Reading a nanobody interface, round by round

A tryptophan stands out at one end of this helical site, with a run of acidic side chains at the other. The target is a DUF5071 domain-containing protein from Bacillales.

Target sequence: MIKKMDRAQVLPLLPSLLEWIQDMNWPVARGVLELLLTFPEEIVPHVQNVLTLSDDDSWKYFILNHLVNYLPLESRMQFKEYLTRVAEAPTESELYEELNEIAKEILDTI

Starting nanobody: QVQLVESGGGLVQAGGSLRLSCAASGITFDYYGMAWYRQDPGKQRALVARIRQDGRTYYDDSVKGRFTISRDNAKNTVHLQMNSLKPEDTAVYYCNARDIWTRVRYWGQGTQVTVSS

Folding the sequences together gives this model.
């Protein structure tokens, strides 16, 4: 159970919280996602690291669909280059995980 | 047991309209994103339109302004209103449901839409 924490206490935990949702089932992950959405600027570089460094395309879909999709415009725009590449030139794994589809959906909102 | 049953396909003249329907059973509609895909002759299945559980919609560029997706959560149905149809819209149209958390997905059997010139 995550109690309401001070922002300064949560800020250093952002990369860990993002990584924890990779293995959570959906009821628990919802609360963590709601918390992450209250850090719309600060979460961006951590999401960029996952998108660039991870080979877990299922996790990337989850992050795009449930987190990036709900970030403010200024934050969503910082993913435009990545989203454009996935939409236009997906790998086989990205096609299987439907990353090209979610990328197009997010781009439509930018 | 989850079932998606499409209806409303058929033969129509270019410029005409069709309304596709998809009746879903065995799912709690509020937890699913719903979509229509189509499979053009000789191509892979492609997303046409999606409506999220929160009501936000997405349309492929080829159908924007002509097609409208809608959902009725009380009746567990999703619809695709297809206006100003073109021969290029000829395809088998598939209803799709996807759990927003587990990503489990279900497909209907498809309904043929044929647009003649």

Every structure and outcome here is a computed prediction, not a laboratory finding. Numbering is sequential along each chain. Each round mutates the binder's incumbent, the best design so far, and is judged against it.

Round 1. Problem: What is the expected effect of Y58->E and I100->T on binding? Solution: It should weaken greatly. In CDR2, Y58 rests against target K104, E105 and D108; in CDR3, the I100 backbone hydrogen-bonds to target H66. The variant has no reliable pose, but glutamate may be repelled by the acidic pair.

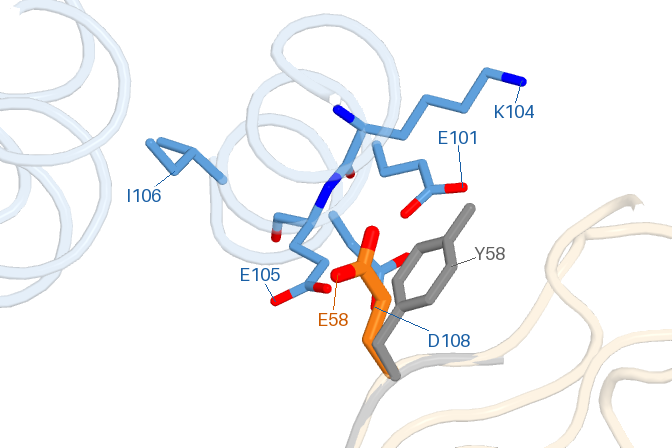
Y58->E overlaid on the earlier pose near target K104, E105 and D108, with the old side chain gray, the new one orange and target residues blue. In every panel, a dashed line is a polar contact in that particular model; the discussion ignores those that don't recur across predictions.

Round 2. Problem: Do Y58->I and I100->L favour binding or disfavour it? Solution: They disfavour it, the prediction says. Placement is again uncertain. Both new side chains are hydrophobic, but isoleucine may be a poor substitute for a flat ring lying along the target helix.

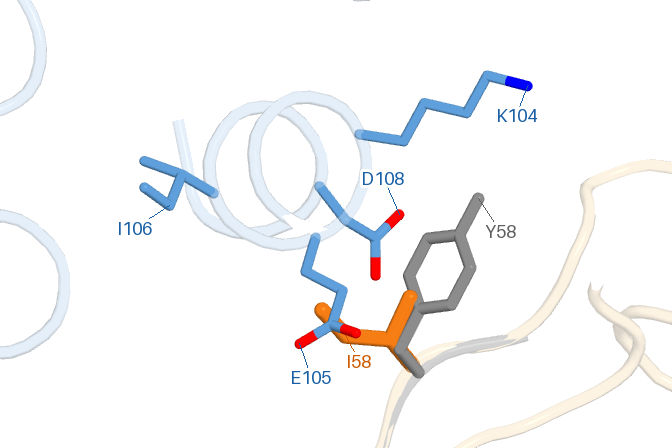
Y58->I overlaid on the earlier pose near target K104, E105 and D108.

Round 3. Problem: Would R52->L, R98->L and R105->H make the binder better? Solution: Probably not; it looks far worse. In CDR2, R52 bonds to target N65, Y70 and E105, while CDR3's R98 and R105 form salt bridges with target E98. No dependable pose remains, plausibly because so much complementary charge disappears.

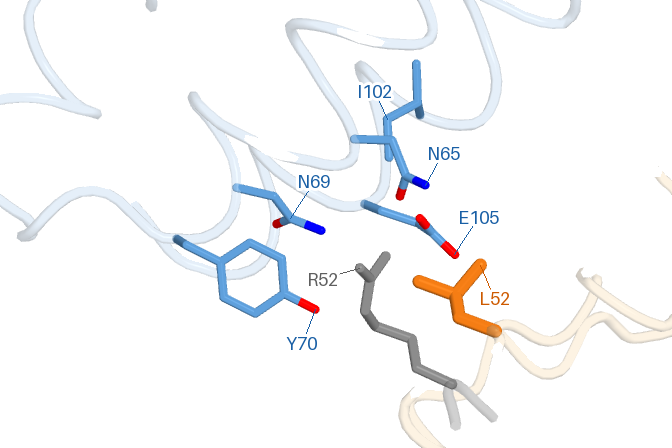
R52->L near target N65, Y70 and E105.

Round 4. Problem: Following R52->S, R56->Q and R98->K, how does the binder compare with the incumbent? Solution: It is predicted to bind far worse. CDR2's R56 normally hydrogen-bonds to target N69. The shorter serine and glutamine may not reach their partners, though the model cannot settle on a pose.

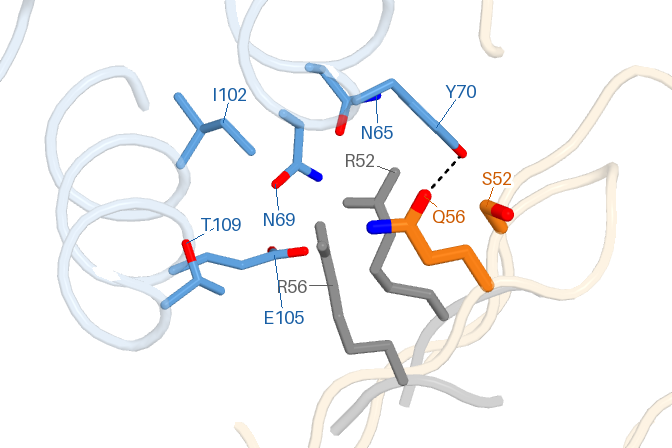
R52->S and R56->Q near target N65, N69, Y70 and E105.

Round 5. Problem: How is the thermodynamic favourability of binding affected by R52->Y and R98->K? Solution: It is predicted to rise, and both mutations carry forward. Y52 gives up arginine's broad network for a hydrogen bond to target E105. K98 keeps the salt bridge to target E98 and adds a hydrogen bond to target Y61. Binder W101 loses touch with target L33. Neither mutation can take sole credit.

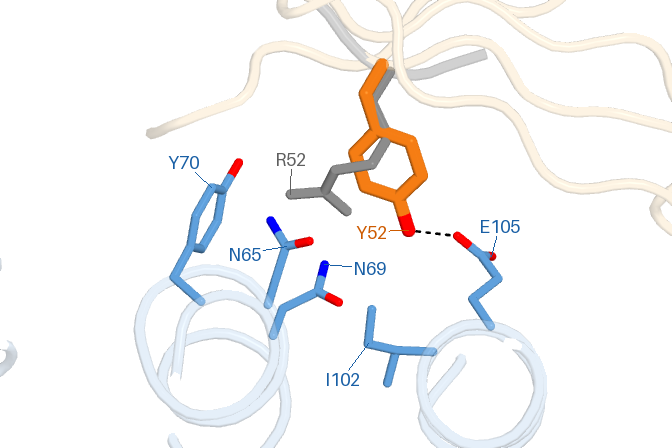
R52->Y near target N65, Y70 and E105.

Round 6. Problem: What should R50->N, K98->T and R105->L do to binding? Solution: They are expected to diminish it sharply. CDR2's R50 pairs with target E101 and E105, the other two with target E98. Neutral replacements cannot form salt bridges, which may explain why no credible pose emerges.

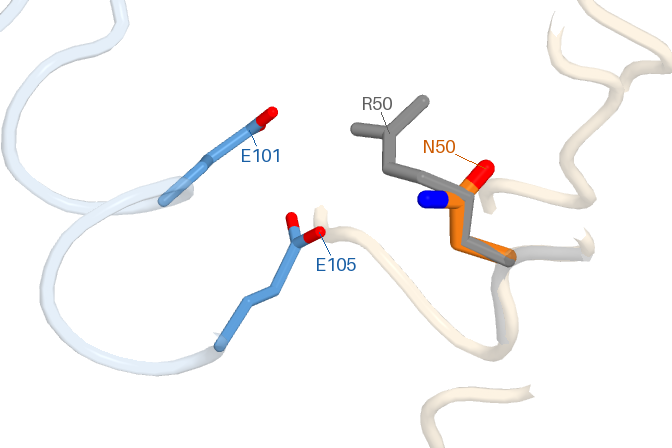
R50->N overlaid on the earlier pose near target E101 and E105.

Round 7. Problem: Is binding favoured by K98->N, W101->F and R103->L? Solution: It is heavily disfavoured in the prediction. In the incumbent's CDR3, W101 lies against target W26 and A29, while R103 meets target Y61 and E97. Lost charge and a smaller ring could both matter; the pose is too uncertain to tell.

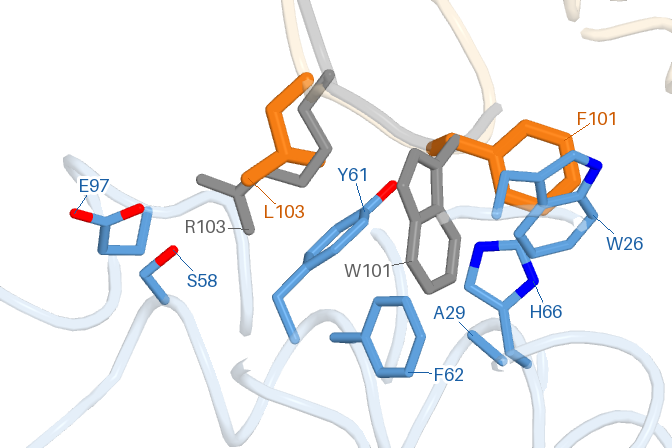
W101->F and R103->L overlaid on the earlier pose near target W26, Y61 and E97.

Round 8. Problem: Would Y52->A, D54->I and I100->N improve the binder? Solution: Probably not; it looks much worse, with no trustworthy placement. Alanine and isoleucine cannot supply CDR2's side-chain hydrogen bonds from Y52 to target E105 and from D54 to target Y70, a plausible cost.

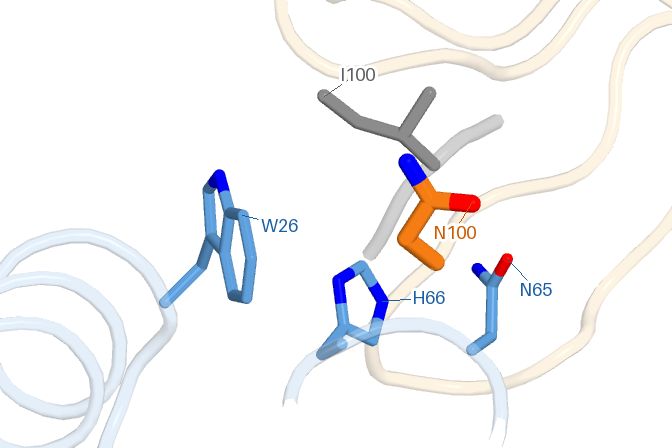
I100->N near target W26, N65 and H66.

Round 9. Problem: After Y52->K, Y58->F and R105->K, how does binding compare with the incumbent's? Solution: It is computed to be worse. Yet K52 bonds to target N65 and E105, F58 keeps tyrosine's contacts, K105 still pairs with target E98, and binder R103 now does too. These contacts do not explain the decline.

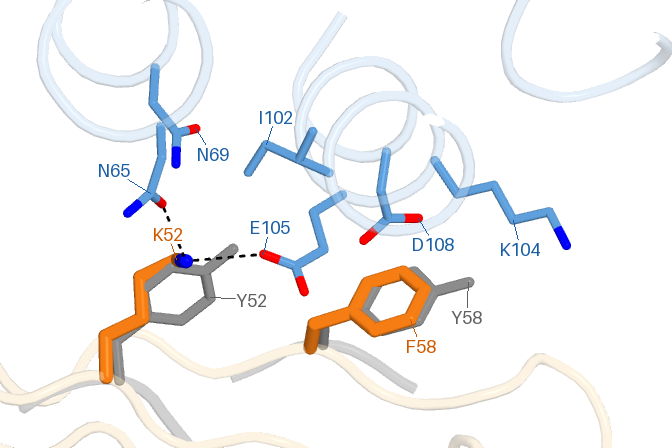
Y52->K and Y58->F near target N65, K104, E105 and D108.

Round 10. Problem: How does the favourability of binding respond to T28->D, Q53->D and D99->H? Solution: It goes up in the model, so all three are kept. Positions 28 (CDR1) and 99 (CDR3) make no lasting contact before or after, and CDR2's new D53 only grazes target Y70. Binder R103 gains a salt bridge to target E98. The benefit may be indirect, perhaps from removing CDR3's D99 while facing an acidic surface.

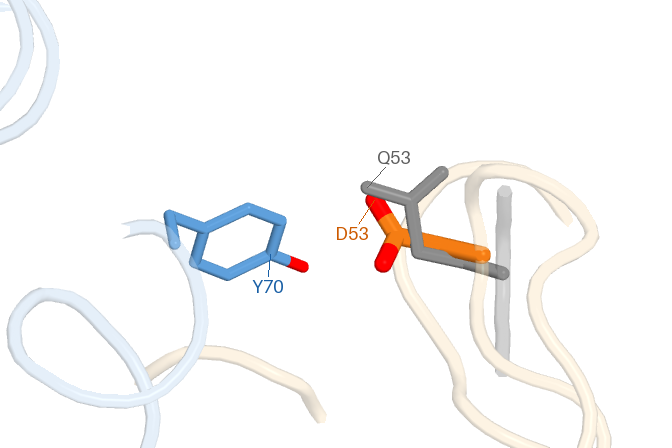
Q53->D near target Y70.

Round 11. Problem: What effect should we expect from Y58->F, I100->V and R105->K? Solution: Enhanced binding is predicted, and this becomes the incumbent. F58 still covers target E105 and D108, and K105 still pairs with target E98. V100 keeps the backbone bond to target H66 but leaves target W26, while binder W101 trades target A29 for R30. Round 9 shares two of these mutations, casting suspicion on its K52, though the backgrounds differ.

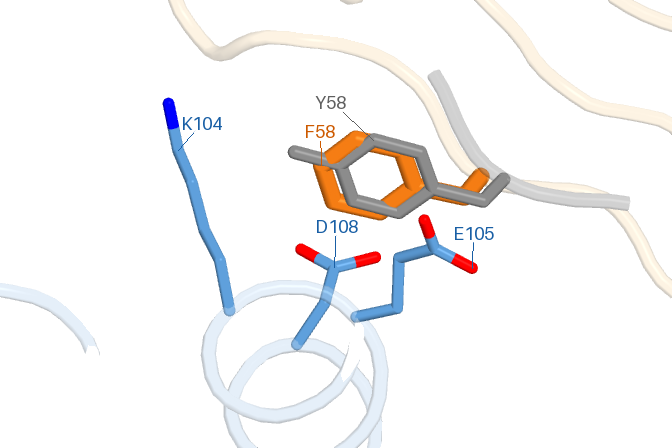
Y58->F near target K104, E105 and D108.

Round 12. Problem: Do F58->L and K105->I favour binding? Solution: They are predicted to disfavour it strongly, and the pose becomes unreliable. The ring against target E105 and D108 goes, as does a charge facing target E98. Hydrophobic bulk apparently cannot replace both.

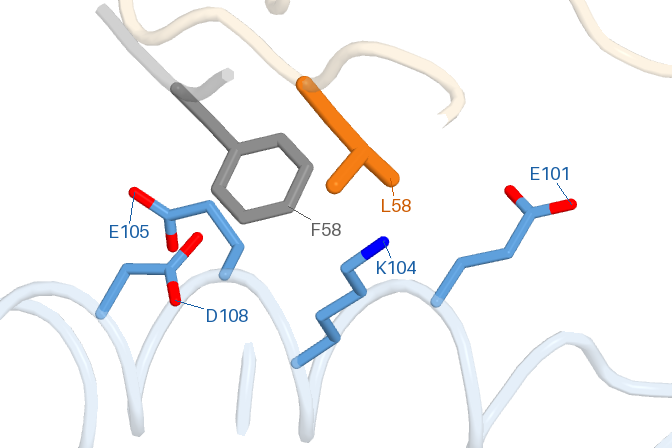
F58->L near target E105 and D108.

Round 13. Problem: Would R50->K and F58->G make a better binder? Solution: Probably not; it looks far worse, and no pose is convincing. Lysine keeps the charge but may not span target E101 and E105 as arginine's forked tip does. Glycine leaves no side chain to cover target E105 and D108.

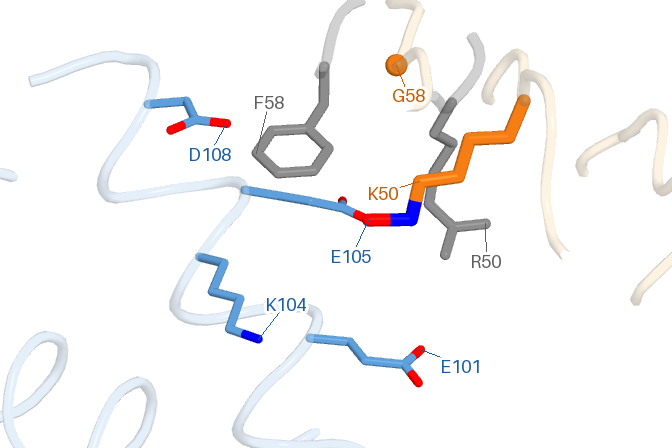
R50->K and F58->G near target E101, E105 and D108.

Round 14. Problem: With Y31->I, D53->R and K105->L, how does the binder measure up? Solution: It is predicted to bind far worse. CDR1's I31 only brushes target W26, where tyrosine lay against it. R53 reaches that tryptophan but approaches the like-charged target R30, and L105 loses target E98. Binder Y37 and R50 lose their bonds to target E101, and D54 its hydrogen bond to target Y70. Gains, including a salt bridge from binder D30 to target R30, seem not to compensate.

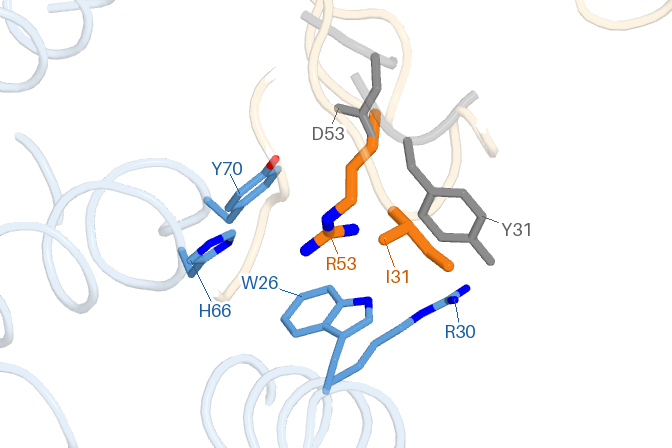
D53->R and Y31->I near target W26, R30 and Y70.

Round 15. Problem: How do R50->Y and R103->I affect the favourability of binding? Solution: It falls steeply in the prediction. Between them, these arginines engage target E97, E98, E101 and E105. Losing that charge pairing probably explains why the binder finds no secure placement.

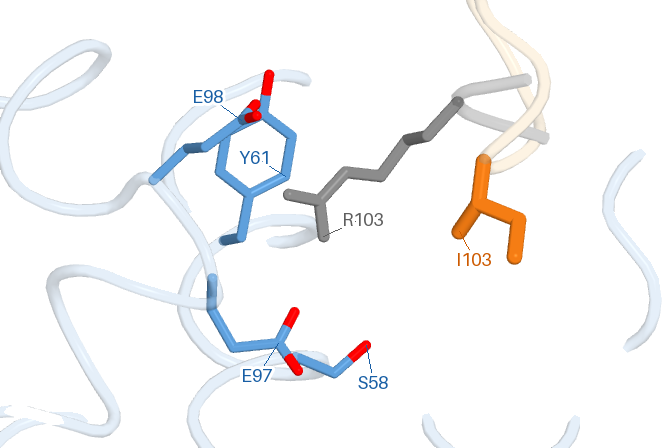
R103->I overlaid on the earlier pose near target Y61, E97 and E98.

Round 16. Problem: What is the expected effect of Y31->F and Y52->F? Solution: Binding should be greatly diminished. F31 no longer holds target W26, and F52, unable to hydrogen-bond to target E105, only skims the surface. Binder W101 slips from target R30 and L33 toward A29. Since only hydroxyls are removed, at least one appears important.

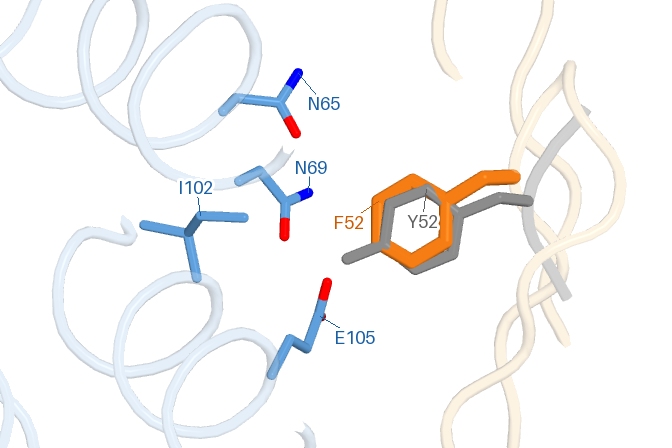
Y52->F near target N65, N69 and E105.

Round 17. Problem: Do D54->E, R56->N and W101->L favour binding or disfavour it? Solution: They disfavour it markedly, by prediction. Changed lengths may upset the hydrogen bonds to target Y70 and N69, and leucine is probably too small to span target W26, R30, L33, F62 and H66. Without a firm pose, this remains inference.

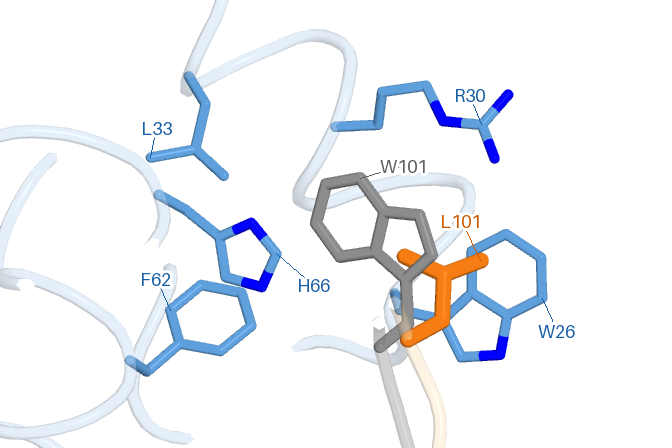
W101->L overlaid on the earlier pose near target W26, R30, L33, F62 and H66.

The best design overall comes from round 11. It combines the mutations of rounds 5, 10 and 11, has a confidently modelled interface, and is predicted to bind far better than the start.

Final sequence: QVQLVESGGGLVQAGGSLRLSCAASGIDFDYYGMAWYRQDPGKQRALVARIYDDGRTFYDDSVKGRFTISRDNAKNTVHLQMNSLKPEDTAVYYCNAKHVWTRVKYWGQGTQVTVSS

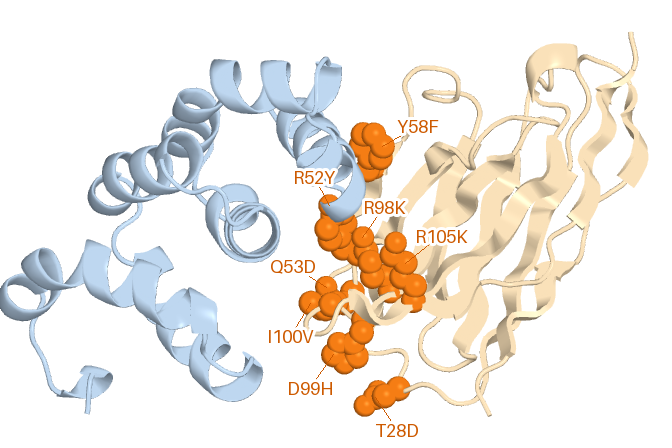
The final complex, with the target pale blue, the binder pale orange and side chains that differ from the start as orange spheres.

What does this target want? The predictions favour positive charge facing its glutamates: binder R50 for target E101 and E105, and binder K98, R103 and K105 for target E97 and E98. They favour aromatic rings too: binder W101 in the patch around target W26, Y31 beside that tryptophan, and F58 over target E105 and D108. Hydrogen bonds complete the fit, from binder Y52 to target E105, D54 to target Y70, R56 to target N69 and the V100 backbone to target H66. The framework adds Y37 against target E101 and K64 against target D108.

The predictions argue against neutralising the basic residues, replacing the rings with aliphatic side chains, stripping the hydroxyls from binder Y31 and Y52 together, or placing positive charge near target R30. Because the mutations always arrive in groups, each single-position preference remains an inference.